Interviewer: Which surface of the target does this binder cover?

Designer: The target is a MerR family transcriptional regulator from Gammaproteobacteria, possibly a single domain of it. The site spans helices and loops in the first half of the chain, where aromatic and aliphatic side chains lie among charged ones. The structures are predictions, and every shift in binding comes from a computational assessment of them, with nothing measured.

Interviewer: The target sequence is: MSKDLLSLMTGEILEQDVELTLGELCKACQTSAEQVFELIQEGVIEPRGREPSRWRFSGISVRRVRCVQRLEQDLGVNIAGAALALDLLEELELLRSRLRRLND

The starting minibinder, 64 residues long, is: SQEETMIAASEFTREFLRQGYPPEEIEAVANRYLAENGVEDERTKRFFRRVAKYFLRKFLAEMQ

Folding the sequences together gives this model.
Amino acid sequence: MSKDLLSLMTGEILEQDVELTLGELCKACQTSAEQVFELIQEGVIEPRGREPSRWRFSGISVRRVRCVQRLEQDLGVNIAGAALALDLLEELELLRSRLRRLND
Amino acid sequence: SQEETMIAASEFTREFLRQGYPPEEIEAVANRYLAENGVEDERTKRFFRRVAKYFLRKFLAEMQ
């Protein structure tokens, strides 16, 4: 198990500081390389690196994969629908954050 | 495994371009490669071809 993954689980490092291989991401999210590929094609996550053997994923990618998995499970949507919902939820949070600053 | 399939497809695509094949031939050449390597599982073949086409677009875009 990656030291970075253990550190993320314990809260010792920030999500953006975690770097996982494709295999480690699959293990962390209990998913398959095919599912990760679908998430990349949908724009949910973006690996760093030119080819799969050199790909690295941030902890932000772990969070987004888990969110999509929850959306698929809870709403019964396909991966494209979960990706859209994720984008909308993130935009909503951004707008809510701006609204809070205006009212403060 | 699916990870191995992804790696193989990306390596195949790099070699495909290195040999100078026209991009539109990727599916035919991939099918021949899969047959020569004894890959019979339709799901695996479809996954391989999808990954190959993805890397074809990615590598061609980098050449621009």

What happens with I7F, in the binder's first helix?

Designer: Predicted binding is essentially unchanged, so the start remains the parent sequence, the best design so far against which each candidate is compared. An aromatic ring replaces a branched side chain, but neither version can be placed reliably on the target.

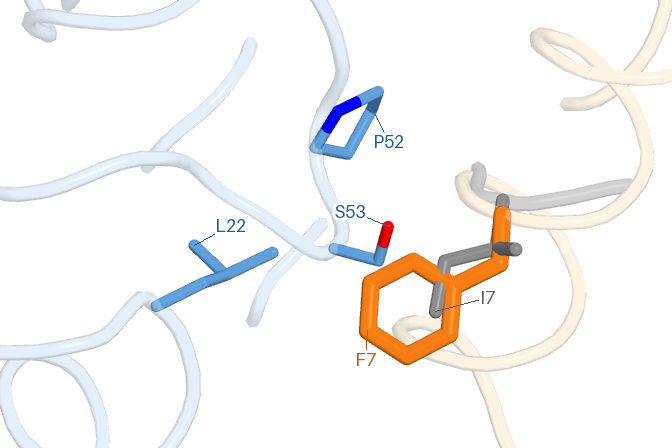
I7F near target Leu22, Pro52 and Ser53, with the old side chain gray, the new one orange and target residues blue. Each close-up shows one of several predicted models, with close polar atoms joined by dashes; only those that persist from model to model count as bonds in the text.

Interviewer: And V51F, in the third helix?

Designer: That change is expected to hurt and is dropped. Phenylalanine needs more room than valine, though with both poses uncertain I cannot point to a clash.

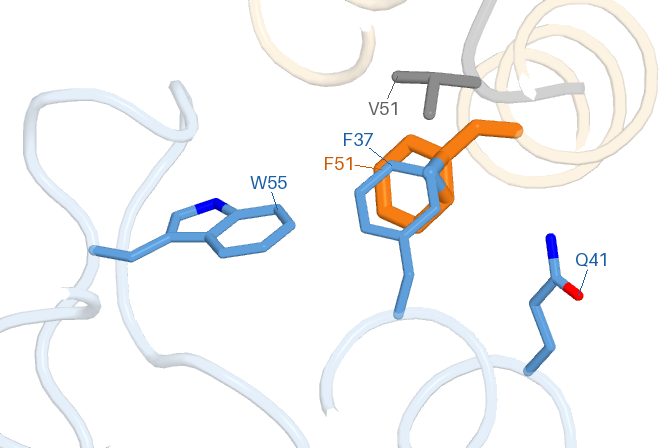
V51F with target Phe37, Gln41 and Trp55.

Interviewer: How does F47R/R50W fare?

Designer: Predicted affinity decreases. The third helix trades a ring for a positive charge at one position and does the reverse a turn later. There are no dependable contacts to interpret, and neither change can be blamed alone.

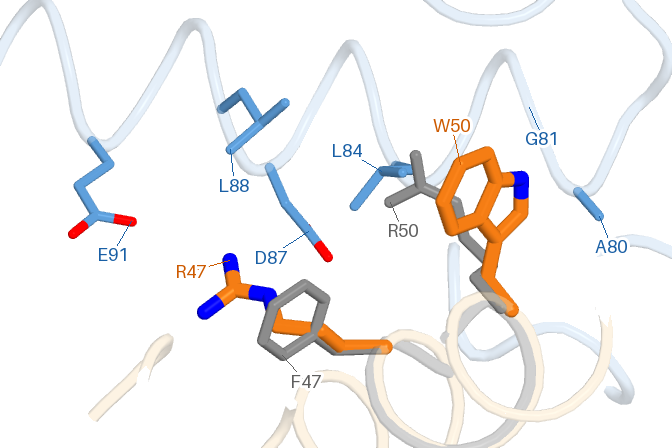
F47R/R50W, with the old binder laid onto the new pose, near target Leu84, Asp87, Leu88 and Glu91.

Interviewer: What about E3Y?

Designer: It is predicted to be damaging. Glutamate near the beginning of a helix generally stabilizes it, and tyrosine gives that up, but the binder's placement is too uncertain to establish a cause.

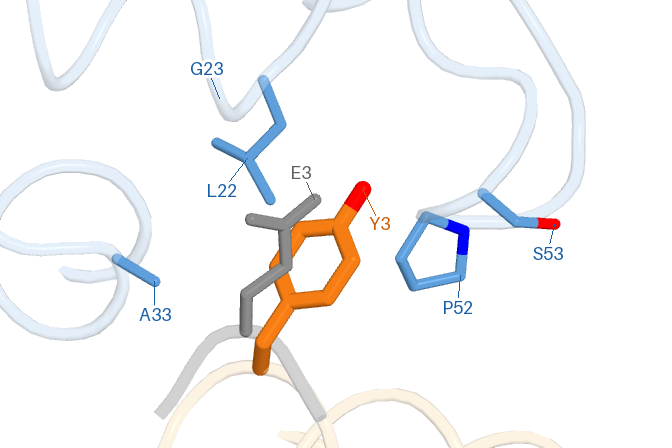
E3Y with target Leu22, Gly23 and Ala33.

Interviewer: And E3F?

Designer: Predicted binding is reduced here too, again without a trustworthy pose. The ring fares poorly with or without a hydroxyl, which suggests that aromatic bulk is unwelcome at binder position 3. The start is still the parent sequence.

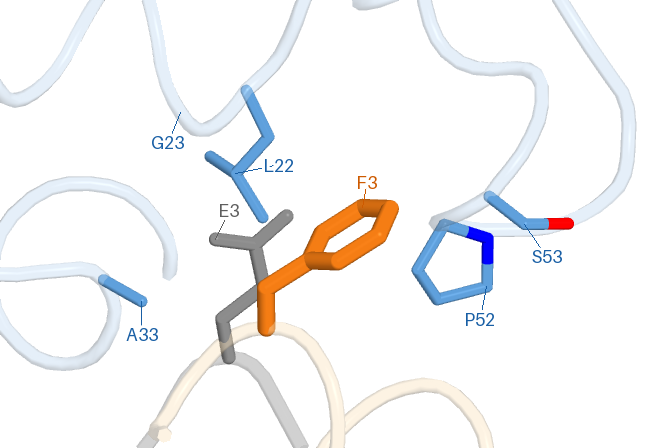
E3F with target Leu22, Gly23 and Ala33.

Interviewer: What does M6E do?

Designer: It is expected to hurt and is set aside. A flexible hydrophobic side chain on the first helix becomes an acid. That could remove a useful packing surface, although neither design settles clearly enough on the target to show it.

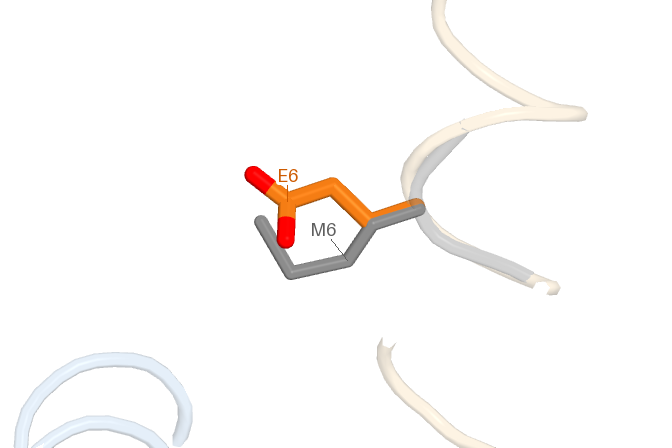
M6E, with the old binder laid onto the new pose and no target residue close enough to draw.

Interviewer: How about R14K?

Designer: Predicted affinity increases greatly, and this candidate becomes the parent sequence. The binder now has a well-defined pose, in which its Lys14, on the first helix, forms a salt bridge with Glu51 in a target loop. Arginine is also positive, so charge alone cannot explain the gain. Lysine's shorter reach and smaller tip may fit this spot better.

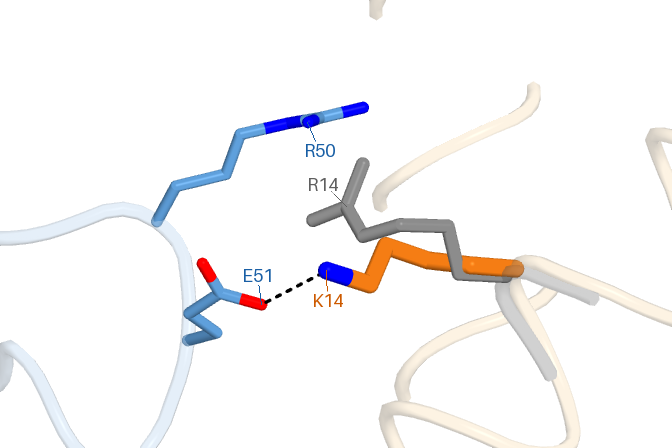
R14K with target Arg50 and Glu51.

Interviewer: What comes of E3I/F55Q?

Designer: The modelled interface improves, and both changes are carried forward. Binder Ile3 rests against target Leu22, as the glutamate does. On the third helix, the old Phe55 lies against target Glu51, Pro52 and Trp55, whereas Gln55 keeps the Pro52 contact and hydrogen bonds to the backbone of target Arg50.

Elsewhere, binder Tyr54 gains contact with target Trp55, and binder Arg50 loses a salt bridge to target Glu34. An amide plausibly suits exposed loop backbone, but this candidate alone cannot divide the credit.

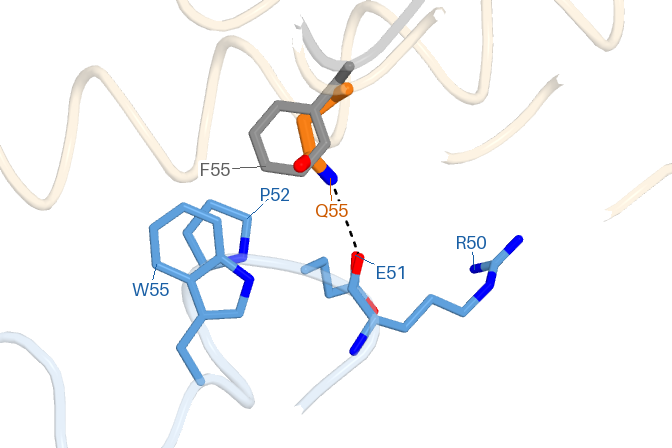
F55Q with target Arg50, Glu51, Pro52 and Trp55.

Interviewer: What is the prediction for V51D?

Designer: The modelled interface deteriorates sharply. In the parent sequence, Val51 sits against target Phe37, while the aspartate version has no reliable placement. Burying a carboxylate against a nonpolar ring means stripping away its water with little in return, which is a likely cause.

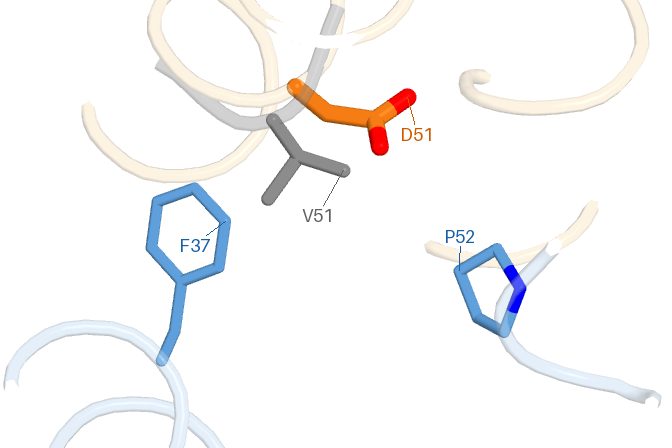
V51D laid onto the earlier design's pose, with target Phe37 and Pro52.

Interviewer: And I7L/V51I?

Designer: The pair is predicted to be severely damaging. Beforehand, binder Ile7 touches target Ser53 and binder Val51 touches target Phe37; afterwards the pose is uncertain. Both positions stay hydrophobic, so shape seems to matter at one or both, whether through shifted branching or added length.

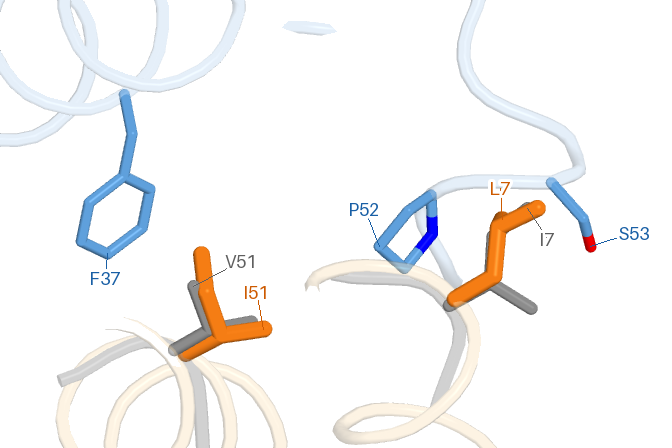
I7L/V51I with target Phe37, Pro52 and Ser53.

Interviewer: What happens with Q55K?

Designer: Predicted binding is greatly reduced, so the binder keeps Gln55. Glutamine reaches the backbone of target Arg50 and leans on Pro52, while lysine leaves the complex poorly defined. I infer that a positive charge near that target arginine is a poor substitute for a neutral amide.

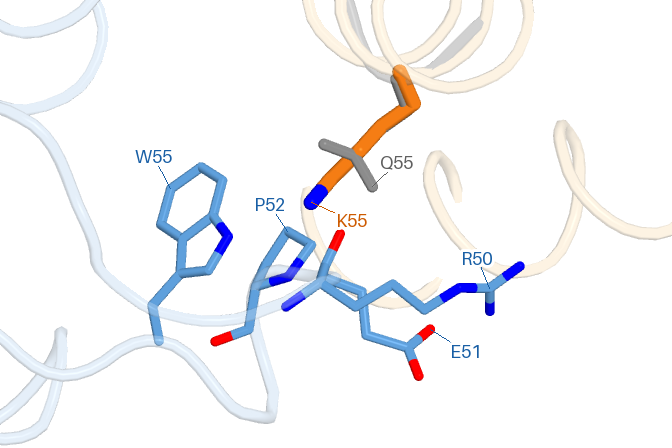
Q55K laid onto the earlier design's pose, with target Arg50, Glu51, Pro52 and Trp55.

Interviewer: How does R57E fare?

Designer: It is predicted to be strongly advantageous and joins the parent sequence. Arg57, on the binder's third helix, only grazes target Gln41, and Glu57 has no consistent partner on the target. The contacts do not explain this gain.

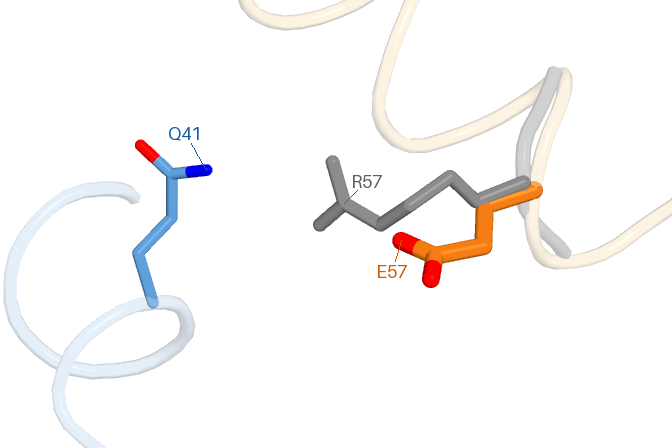
R57E with target Gln41.

Interviewer: What about F47V/V51W?

Designer: Predicted affinity decreases steeply. In the parent sequence, Phe47 covers target Glu34 and Phe37, and Val51 meets that same ring. With the large and small side chains in the opposite order, no convincing pose emerges. A gap at binder position 47, crowding at 51, or both could be responsible.

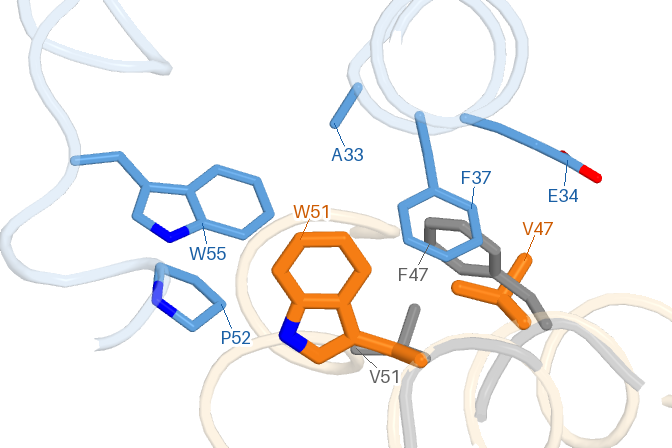
F47V/V51W laid onto the earlier design's pose, with target Ala33, Glu34, Phe37, Pro52 and Trp55.

Interviewer: And F47L/E57K?

Designer: This pair is predicted to be tolerated, with no clear gain, so the parent sequence stands. Binder Leu47 still touches target Glu34 but loses the phenylalanine's contact with Phe37. Binder Lys57, like the glutamate, makes no lasting contact with the target. Unless the changes offset each other, position 47 accepts leucine and position 57 does not need a negative charge.

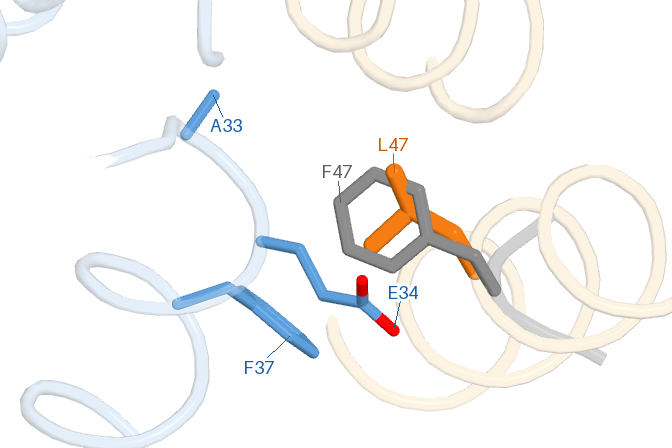
F47L with target Ala33, Glu34 and Phe37.

Interviewer: What does I3E do, restoring the starting residue?

Designer: Predicted binding is about unchanged, and the binder retains Ile3. Either side chain lies against target Leu22, and in this candidate binder Gln2 adds a hydrogen bond to target Ser32. Since the reversal matters so little, F55Q probably accounts for the gain from E3I/F55Q, although the background now also includes R57E.

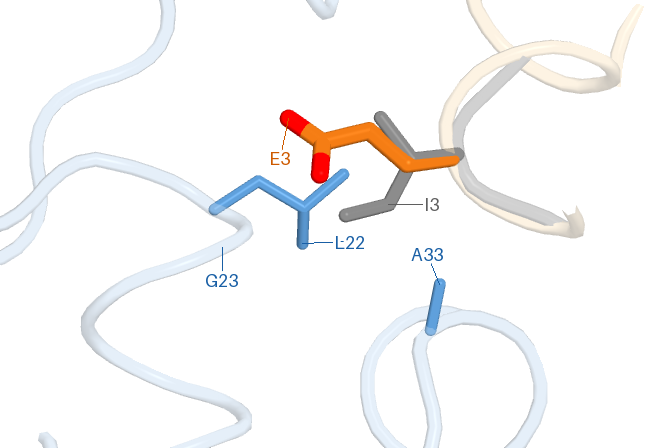
I3E with target Leu22, Gly23 and Ala33.

Interviewer: How about E62D, near the end of the third helix?

Designer: Predicted affinity holds roughly steady, and the change is not adopted. Binder Glu62 both lies along target Arg50 and forms a salt bridge with it. The shorter aspartate keeps only the salt bridge, suggesting that the extra packing contributes little.

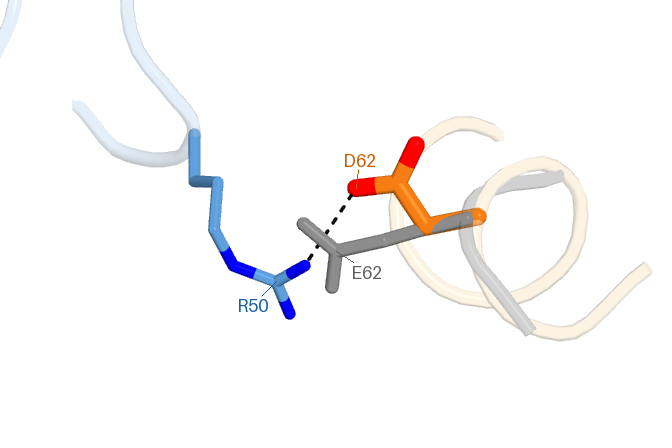
E62D with target Arg50.

Interviewer: What comes of F59N?

Designer: The modelled interface deteriorates badly. Binder Phe59 lies against target Arg50, whereas asparagine finds no stable contact. Nearby packing goes too, between binder Gln55 and target Pro52 and between binder Glu62 and target Arg50. An aromatic face is a good partner for arginine, and this one may hold the end of the helix against the loop.

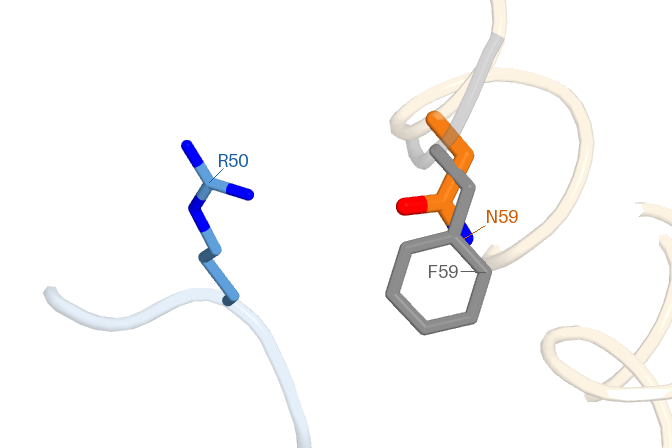
F59N with target Arg50.

Interviewer: And Y54I?

Designer: It is expected to hurt a great deal. Binder Tyr54 spans target Phe37, Ile40 and Trp55, linking the helix and loop parts of the site. With isoleucine, the binder's position becomes uncertain. A short, branched side chain probably cannot cover the same surface, hydrophobic though it is.

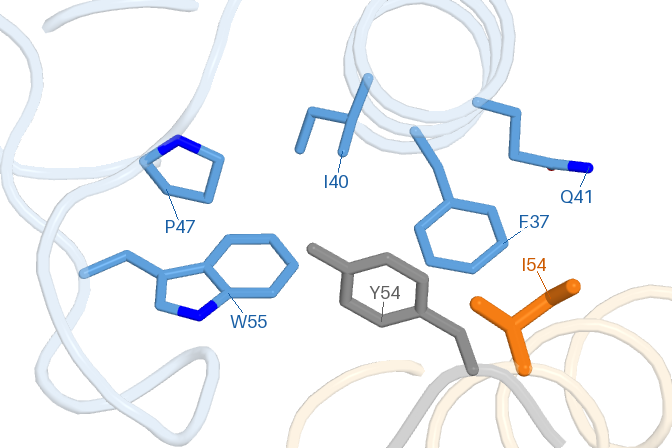
Y54I with target Phe37, Ile40, Gln41, Pro47 and Trp55.

Interviewer: What is the prediction for I7W?

Designer: Predicted binding is sharply reduced. Binder Ile7 fits against target Ser53, and the tryptophan version cannot be placed with confidence. Its large ring system may not fit there. The neutral result for I7F cautions against ruling out every aromatic, though that comparison involves a binder that already lacks a defined pose.

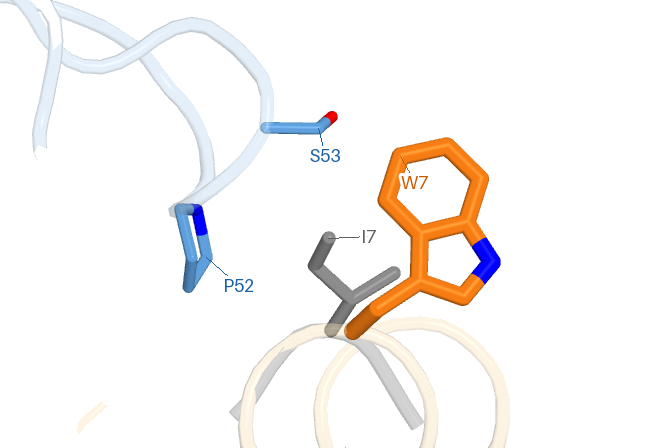
I7W laid onto the earlier design's pose, with target Pro52 and Ser53.

Interviewer: Which design is best overall?

Designer: The one carrying E3I/R14K/F55Q/R57E. Its predicted binding is greatly improved over the start, and its interface is modelled with confidence. Its sequence is: SQIETMIAASEFTKEFLRQGYPPEEIEAVANRYLAENGVEDERTKRFFRRVAKYQLEKFLAEMQ

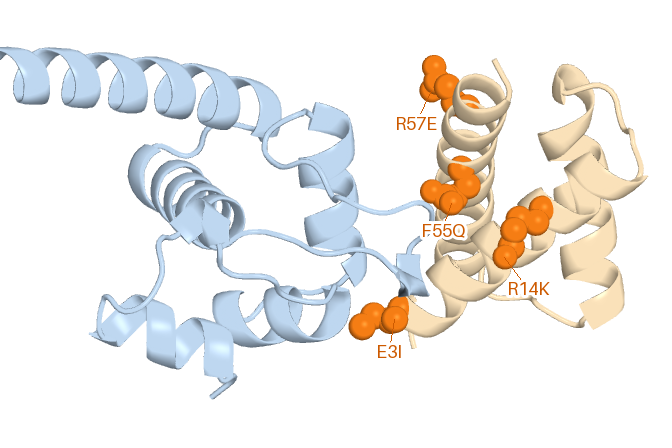
The whole final complex, with the target pale blue, the binder pale orange and side chains that differ from the start as orange spheres.

Interviewer: What does this target want from a binder?

Designer: The predictions favor a closely fitted hydrophobic center around target Phe37. On the binder's third helix, that means a small valine at 51, a broad aromatic such as tyrosine at 54, and phenylalanine or perhaps leucine at 47. From the first helix, Met6 reaches target Leu22, Ala33, Phe37, Pro52 and Trp55, while binder Ile7 meets target Ser53.

Along the target's loop, they favor lysine at binder position 14 for target Glu51. Target Arg50 is best served by glutamine at binder position 55 for its backbone, with an aromatic at 59 and an acid of either length at 62 for its side chain. Across the site, binder Arg43 and Arg50 pair with target Glu34 and Glu38 respectively, although no candidate isolates their value.

Binder positions 3 and 57 allow some choice: glutamate or isoleucine at 3, and glutamate or possibly lysine in preference to arginine at 57. The predictions argue against aromatics at 3, an acid at 6, tryptophan at 7, an acid or added bulk at 51, lysine at 55, and giving up the rings at 54 or 59.